# Shaping a nanobody interface against a UPF0033 domain-containing protein

Target, a UPF0033 domain-containing protein from unclassified Candidatus Rokubacteria: MDSPHQVLDCRDELCPGPVIKVAKTLKTLGLNQVLEVHATDPGVVPDMEALAKQTGQQILEVVQEPDRTRILIRRLR

Starting binder, a nanobody (VHH): QVQLQESGGGLVQAGGSLRLSCAASGSSLDDDDMGWYRQAPGKQREFVAISIWILAIDAGSVKGRFTISRDNAKNTVYLQMNSLEPEDTAVYYCNVDVDDIEYWGQGTQVTVSA

The predicted pose of the binder on its target:
Amino acid sequence: MDSPHQVLDCRDELCPGPVIKVAKTLKTLGLNQVLEVHATDPGVVPDMEALAKQTGQQILEVVQEPDRTRILIRRLR
Amino acid sequence: QVQLQESGGGLVQAGGSLRLSCAASGSSLDDDDMGWYRQAPGKQREFVAISIWILAIDAGSVKGRFTISRDNAKNTVYLQMNSLEPEDTAVYYCNVDVDDIEYWGQGTQVTVSA
């Protein structure tokens, strides 16, 4: 099971807030560590996809739940 | 401390282009977020673009037309604005966040005529 190394709460935040938090947090993770992001703004999913593409990270999972979206991102570099 | 100097604003016809510059002085900002916001008369200030880490993200309202870039050797962030529309008319502000302290420039006016 892939447990996240860290959970980051971005619920009720709009762009660019979640992008800023995720970028700062990913810089502190070690390689292959996983960040779990919690968000409510539907725009966060495409933002995280763009972030992962631009920074070379891997989105492991996007899980839609009734009250939030969970996005798991693995730091690759 | 940190000082921000914006330049490059002006009057342009719809469909034209402008390049804004924001030079920072007082410290190196390689790891800090730098960004552009804008405020039209009677409206709240709105996010335009941010450069953080190796990442560049722009707002949905300008996506595909504006490009943020950064020259860390010159401690400068740029905003290339293409396909300008009258609705882009606003004062454009540069900002930077250094150790959770936000610094703002005085703004540069961009006016897009029909």

The site lay mainly on two helical stretches of the target. One presented Ile20, Ala23, Lys24, Leu26 and Lys27, just beyond a loop bearing Cys15 and Pro16, and the other presented Leu51, Gln54 and Thr55. The nanobody met them with framework residue Phe47 and its second complementarity-determining region (CDR2), where Ile50, Ile52, Trp53, Ile54 and Leu55 packed against the target and the backbone of Ala56 formed a hydrogen bond. Residues are numbered sequentially along each chain, without an antibody numbering scheme.

All structures and effects described here came from computational prediction, and none was measured. Each trial made one or more substitutions in the working design, the best binder up to that point, and was compared with it.

## CDR1 beside the target's Ile20

Trial 1 introduced p.Asp33Ala in CDR1, and predicted affinity increased. The aspartate had only grazed the target's Ile20, and the alanine made no lasting contact. Meanwhile, Asp97 in the binder's CDR3 gained a salt bridge to target Lys24. Removing a carboxylate from beside a hydrophobic side chain may have spared the cost of stripping away its water. Ala33 entered the working design.

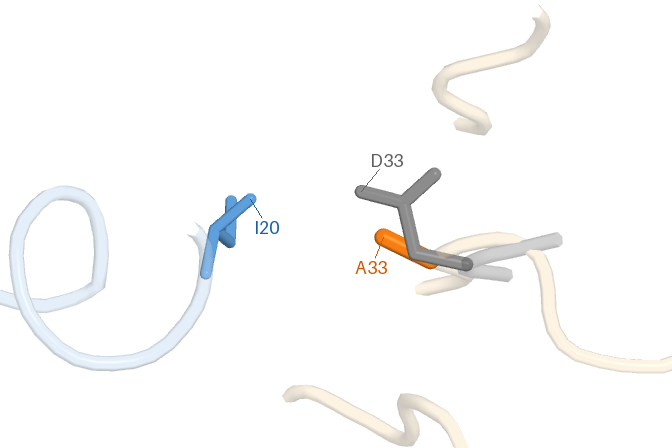
The p.Asp33Ala substitution is shown beside target Ile20, with the old side chain in gray, the new one in orange and the target residue in blue. Here and below, any dashes link polar atoms that lie close in one sampled model; the text counts only contacts that most of the models share.

## CDR2 against the helices

Trial 2 combined p.Ile54Gly and p.Ile57Leu in CDR2 and ranked far higher. Ile54 had packed on target Thr55, whereas the glycine merely brushed that residue and its neighbor Gln54. At binder position 57, contact shifted from target Val19 to Asp47. The binder's Trp53 also gained target Ala23 and its Asp31 reached Lys27, although packing of binder Tyr37 on target Pro16 and binder Leu55 on target Thr55 was lost. Glycine's flexibility may have let the loop settle differently, but neither substitution was tested alone. Both were carried forward.

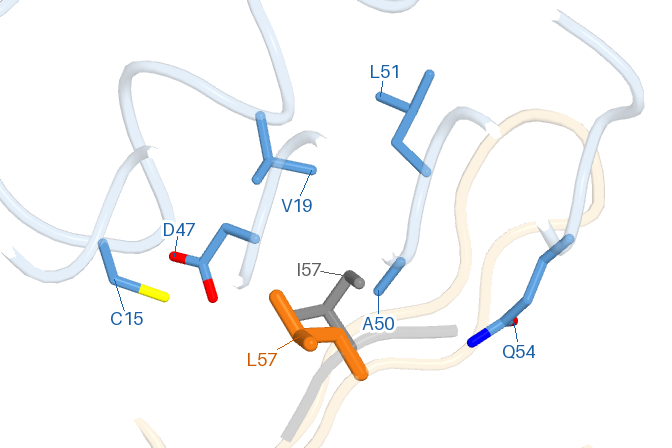
The p.Ile57Leu substitution is shown with target Cys15, Val19, Asp47, Ala50, Leu51 and Gln54.

In trial 3, p.Leu55Val was predicted to weaken binding. The binder's leucine had spanned both helices, touching target Val19, Ala50, Leu51 and Gln54, while valine retained only Leu51. Shorter by one carbon and branched nearer the backbone, valine probably left this largely hydrophobic patch underfilled. New contact between binder Leu57 and target Val19 did not compensate, and Leu55 stayed.

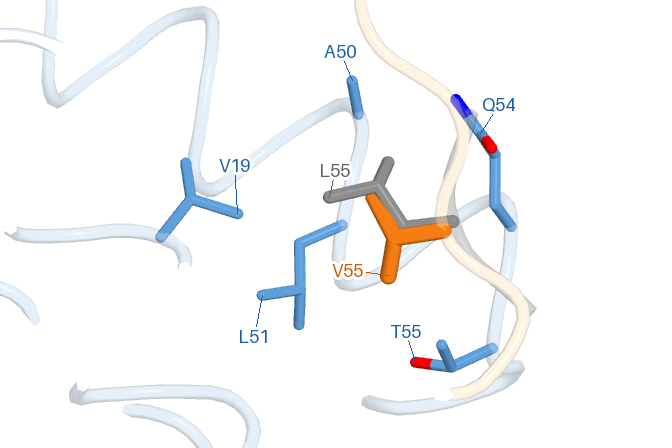
Target Val19, Ala50, Leu51, Gln54 and Thr55 are drawn around p.Leu55Val.

Pairing p.Trp53Leu with p.Leu55Val in trial 4 decreased predicted affinity. The binder's tryptophan had covered target Ala23, Leu26, Lys27, Thr55 and Gln57, but its smaller replacement reached just Ala23, Lys24 and Lys27. Val55 again touched only target Leu51, and binder Asp97 lost its salt bridge. The working design was unchanged.

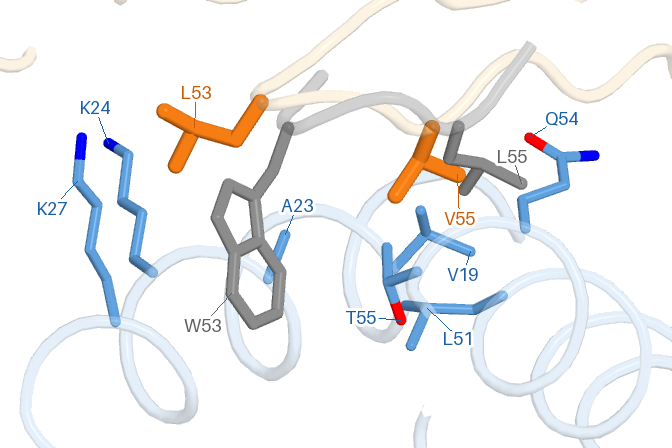
The p.Trp53Leu and p.Leu55Val substitutions appear with target Val19, Ala23, Lys24, Lys27, Leu51, Gln54 and Thr55.

Trial 5, with p.Ala56Ile and p.Leu57Trp, ranked far lower. Binder position 56 kept its backbone hydrogen bond to target Gln54, and the new tryptophan added target Val19 and Ala50 to the existing Asp47 contact. However, binder Leu55 lost those same Val19 and Ala50 contacts, and binder Ile50 left target Pro16. The bulky ring seemed to displace its neighbors, though the isoleucine may have shared responsibility. Neither was retained.

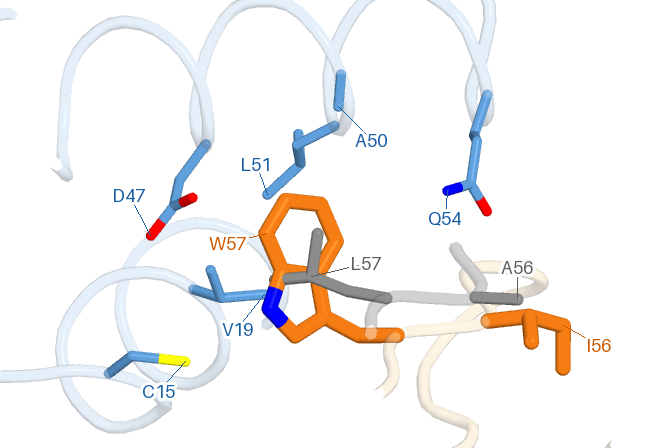
The p.Leu57Trp and p.Ala56Ile substitutions appear with target Cys15, Val19, Asp47, Ala50, Leu51 and Gln54.

Trial 6 made p.Trp53Leu alone, which was predicted to weaken binding. Leucine stayed on target Ala23 and Lys27 but gave up Leu26, Thr55 and Gln57. Since both side chains are hydrophobic, the difference probably lay in the breadth of the indole ring, which could reach from one helix to the other. The binder kept Trp53.

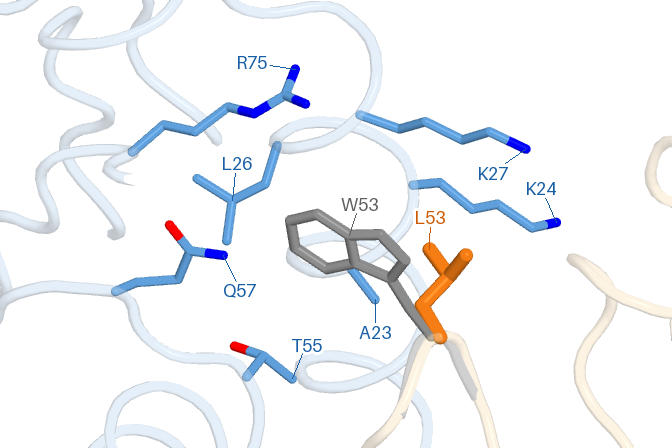
Target Ala23, Lys24, Leu26, Lys27, Thr55, Gln57 and Arg75 surround p.Trp53Leu.

## Polar contacts and the adjoining hydrophobic surface

In trial 7, p.Ala56Thr in CDR2 and p.Asp97Arg in CDR3 left predicted affinity about the same. Threonine added a hydrogen bond to target Gln54 alongside the backbone one. Arginine, which shares lysine's positive charge, gave up the salt bridge to target Lys24 and packed on Ile20 instead, while binder Trp53 lost target Thr55 and Gln57. Gains and losses may have canceled, or each may have mattered little. The pair was not adopted.

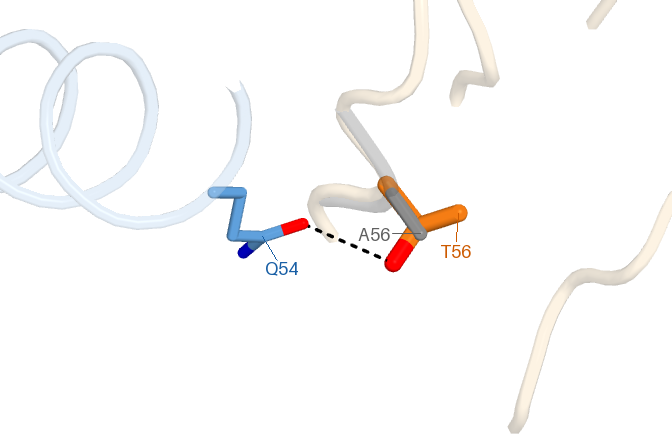
The p.Ala56Thr substitution is shown next to target Gln54.

Trial 8 brought together p.Ile52Ala and p.Leu55Tyr, and predicted affinity decreased sharply. The binder's Ile52 had rested on target Ile20 and Ala23, where alanine made no steady contact. Tyrosine at binder position 55 spread onto target Ala23 and Thr55 but left Ala50, and binder Trp53 lost target Thr55 and Gln57. A gap at one position, crowding at the other, or both could have accounted for the result. The working design stood.

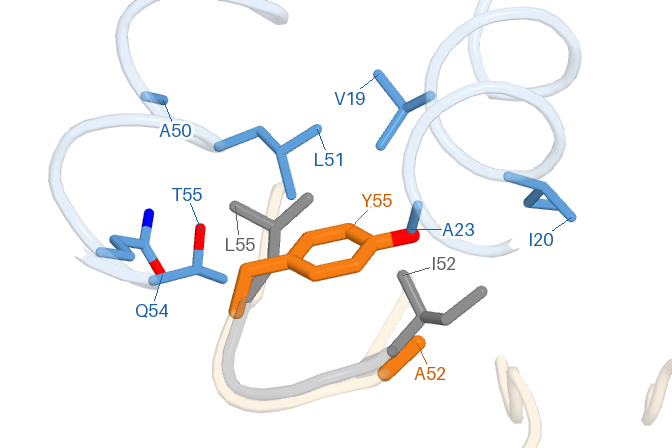
The p.Leu55Tyr and p.Ile52Ala substitutions appear with target Val19, Ile20, Ala23, Ala50, Leu51, Gln54 and Thr55.

Trial 9 combined p.Ala56Asp, p.Asp58Glu and p.Asp97Glu and was predicted to strengthen binding. The contacts did not explain why. Binder position 56 kept its backbone bond to target Gln54, position 58 still made no stable contact, and binder Trp53 even lost target Thr55. Glu97 preserved the salt bridge to target Lys24, perhaps more comfortably with its longer side chain, but its contribution was not isolated. All three substitutions joined the working design.

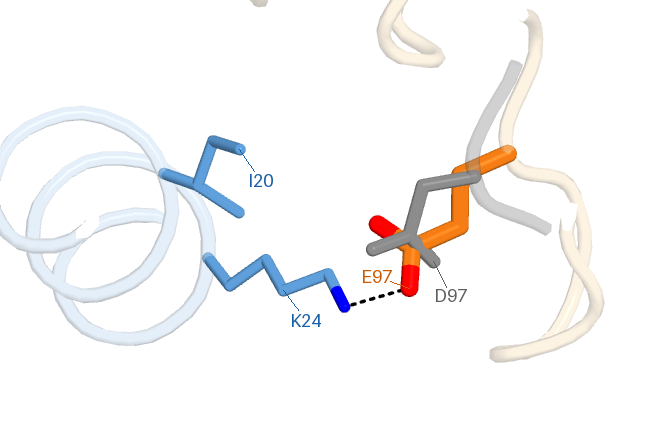
The p.Asp97Glu substitution is shown with target Ile20 and Lys24.

With p.Asp100Glu in CDR3, trial 10 ranked about level with the working design. Both aspartate and glutamate formed a salt bridge to target Lys24, whose flexible side chain could presumably accommodate either length. The binder retained Asp100.

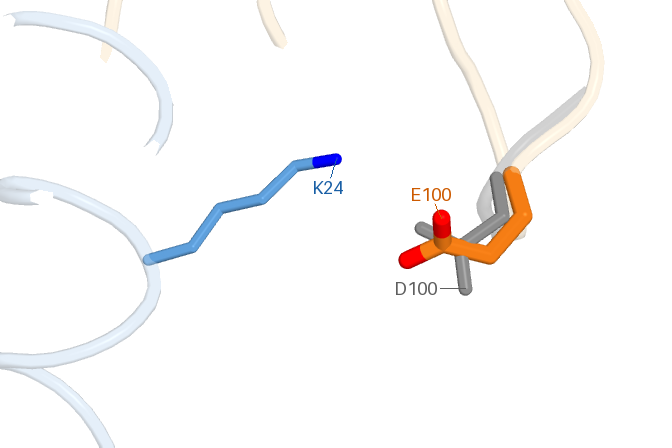
The p.Asp100Glu substitution is drawn beside target Lys24.

## Side-chain shape in CDR2

Trial 11 made p.Ile52Val and p.Leu55Ile, which together were predicted to weaken binding greatly. Valine kept target Ala23 but no longer reached Ile20. Isoleucine held target Val19 and Leu51 while exchanging Ala50 and Gln54 for Thr55. Both replacements remained aliphatic, suggesting that length and branching mattered here as well as hydrophobicity. Their separate effects were unresolved, and both were discarded.

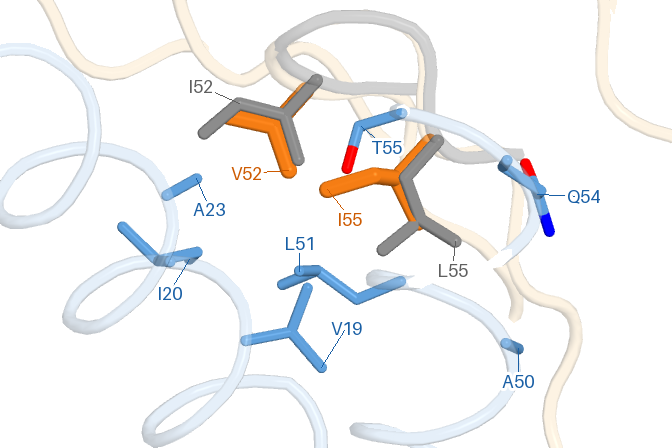
The p.Leu55Ile and p.Ile52Val substitutions appear with target Val19, Ile20, Ala23, Ala50, Leu51, Gln54 and Thr55.

Trial 12 paired p.Ile50Asn with p.Leu57Gly and ranked far lower. The binder's Ile50 had packed on target Pro16 and Ile20, and its Leu57 on target Asp47. The variant could not be placed on the target with confidence, so its contacts were unknown. Putting a polar amide against a nonpolar surface while deleting another side chain plausibly removed too much packing. The working design remained in place.

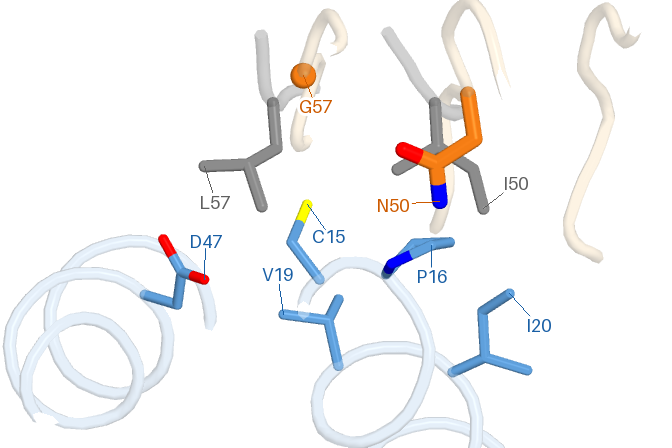
The p.Ile50Asn and p.Leu57Gly substitutions appear with target Cys15, Pro16, Val19, Ile20 and Asp47.

Predicted affinity decreased with p.Leu57Tyr in trial 13. Tyrosine touched target Cys15, Pro16, Val19 and Asp47 and hydrogen-bonded to the last of these. Yet, as with tryptophan in trial 5, binder Ile50 lost target Pro16, and binder Leu55 lost target Val19 and Ala50. The recurring pattern suggested that an aromatic ring here gained contacts at its neighbors' expense. Leu57 was kept.

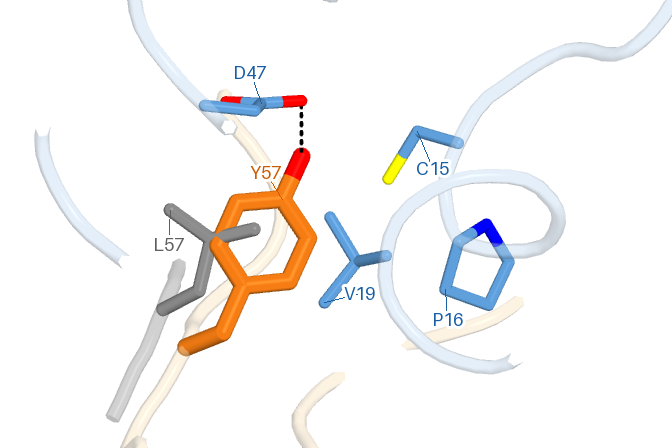
Target Cys15, Pro16, Val19 and Asp47 are drawn around p.Leu57Tyr.

In trial 14, p.Leu57Pro ranked far lower. Leucine's packing on target Asp47 disappeared, proline found no consistent partner, and the nanobody took up a different orientation. Proline restricts the backbone and lacks an amide hydrogen, so it may have distorted this end of CDR2. It was not carried forward.

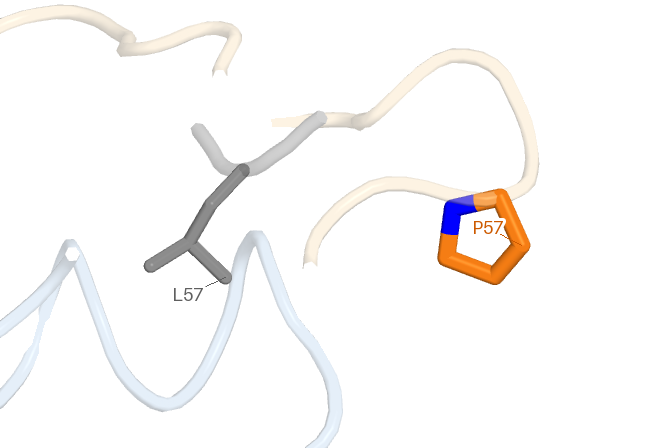
The p.Leu57Pro substitution is shown with the old binder laid onto the new pose, and no target residue is close enough to be drawn.

## CDR3 and CDR2 around the target's Lys24

Trial 15 introduced p.Asp100Asn, with essentially no change in predicted affinity. The salt bridge to target Lys24 became a hydrogen bond. A neutral polar partner apparently sufficed, perhaps because binder Glu97 still offered the lysine a negative charge. Asp100 remained in the working design.

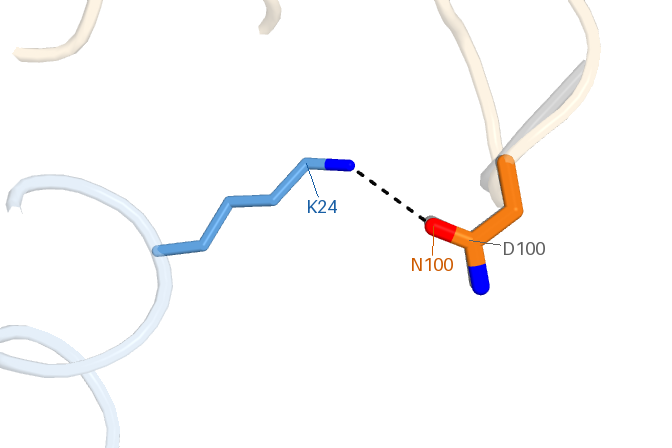
The p.Asp100Asn substitution is drawn beside target Lys24.

Trial 16 combined p.Trp53Asn, p.Leu55Val and p.Asp56Arg and was predicted to weaken binding. Asparagine hydrogen-bonded to the backbone of target Ala23 and touched Lys27, but lacked tryptophan's reach to Leu26 and Gln57. Valine again retained only target Leu51, while arginine preserved the backbone bond to target Gln54. The reduced packing fitted earlier trials, although the effect of the charge reversal could not be separated. None of the substitutions was kept.

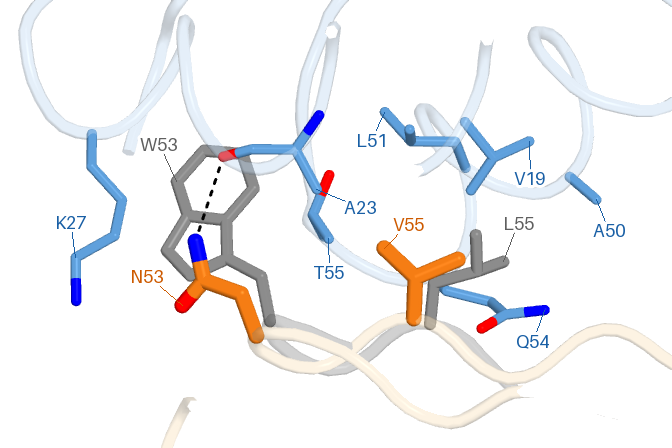
The p.Trp53Asn and p.Leu55Val substitutions appear with target Val19, Ala23, Lys27, Ala50, Leu51, Gln54 and Thr55.

With p.Leu55Val and p.Glu97Arg, trial 17 showed a large decrease in predicted affinity. Valine's contact shrank to target Leu51, and arginine traded the salt bridge with target Lys24 for packing on Ile20. The drop exceeded that of valine alone in trial 3, hinting at a cost for the lost bridge. However, the working design had since changed, and Arg97 had been tolerated alongside Thr56 in trial 7. The pair was set aside.

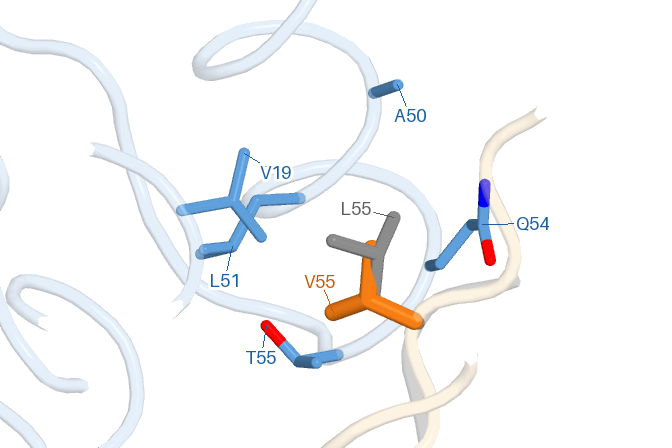
The p.Leu55Val substitution is shown with target Val19, Ala50, Leu51, Gln54 and Thr55.

Trial 18 made p.Trp53Leu in the current working design and ranked lower. Leucine touched target Ala23, Lys24 and Lys27 but missed Leu26 and Gln57, and binder Leu55 lost target Ala50. As in trial 6, the smaller side chain apparently could not replace the broad ring, and Trp53 stayed.

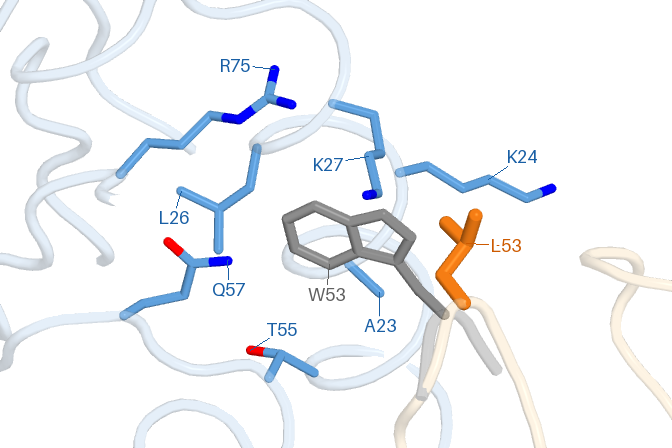
The p.Trp53Leu substitution appears among target Ala23, Lys24, Leu26, Lys27, Thr55, Gln57 and Arg75.

## The interface as a whole

The best design was that of trial 9, carrying p.Asp33Ala, p.Ile54Gly, p.Ala56Asp, p.Ile57Leu, p.Asp58Glu and p.Asp97Glu. It ranked far higher than the starting nanobody, and its interface was predicted with confidence.

Final sequence: QVQLQESGGGLVQAGGSLRLSCAASGSSLDDDAMGWYRQAPGKQREFVAISIWGLDLEAGSVKGRFTISRDNAKNTVYLQMNSLEPEDTAVYYCNVEVDDIEYWGQGTQVTVSA

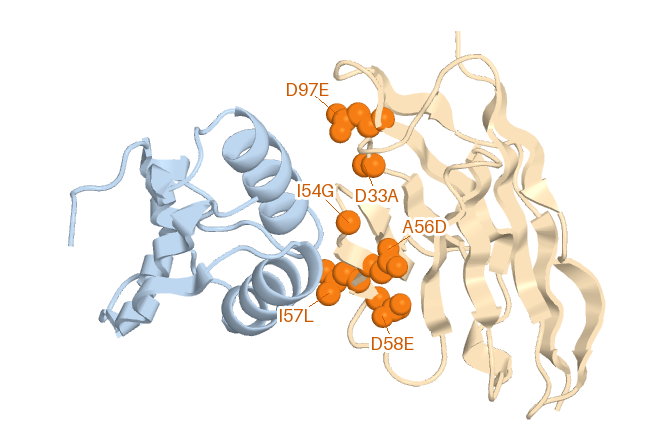
The whole final complex is shown with the target in pale blue, the binder in pale orange and the side chains that differ from the start as orange spheres.

Against this target, the predictions favored a closely fitted hydrophobic CDR2. Its clearest preferences were a broad tryptophan at binder position 53, over target Ala23, Leu26, Lys27 and Gln57, and leucine at binder position 55, across target Val19, Ala50, Leu51 and Gln54. Leucine also suited binder position 57, beside target Asp47. Binder Ile50 and Ile52 covered target Ile20 and its neighbors, though they were varied only in combinations, and binder Phe47, on target Cys15 and Pro16, was never varied.

Around this core, the predictions favored alanine over aspartate at binder position 33 and, with Leu57, glycine at 54. Binder position 56 bonded to target Gln54 through its backbone with every side chain tried. Target Lys24 was best paired with an acidic residue at binder position 97, on less certain evidence, while aspartate, glutamate or asparagine served at 100. The changes to avoid were smaller side chains at binder positions 53 and 55, aromatic rings or proline at 57, and probably any shortening or added polarity at 50 and 52.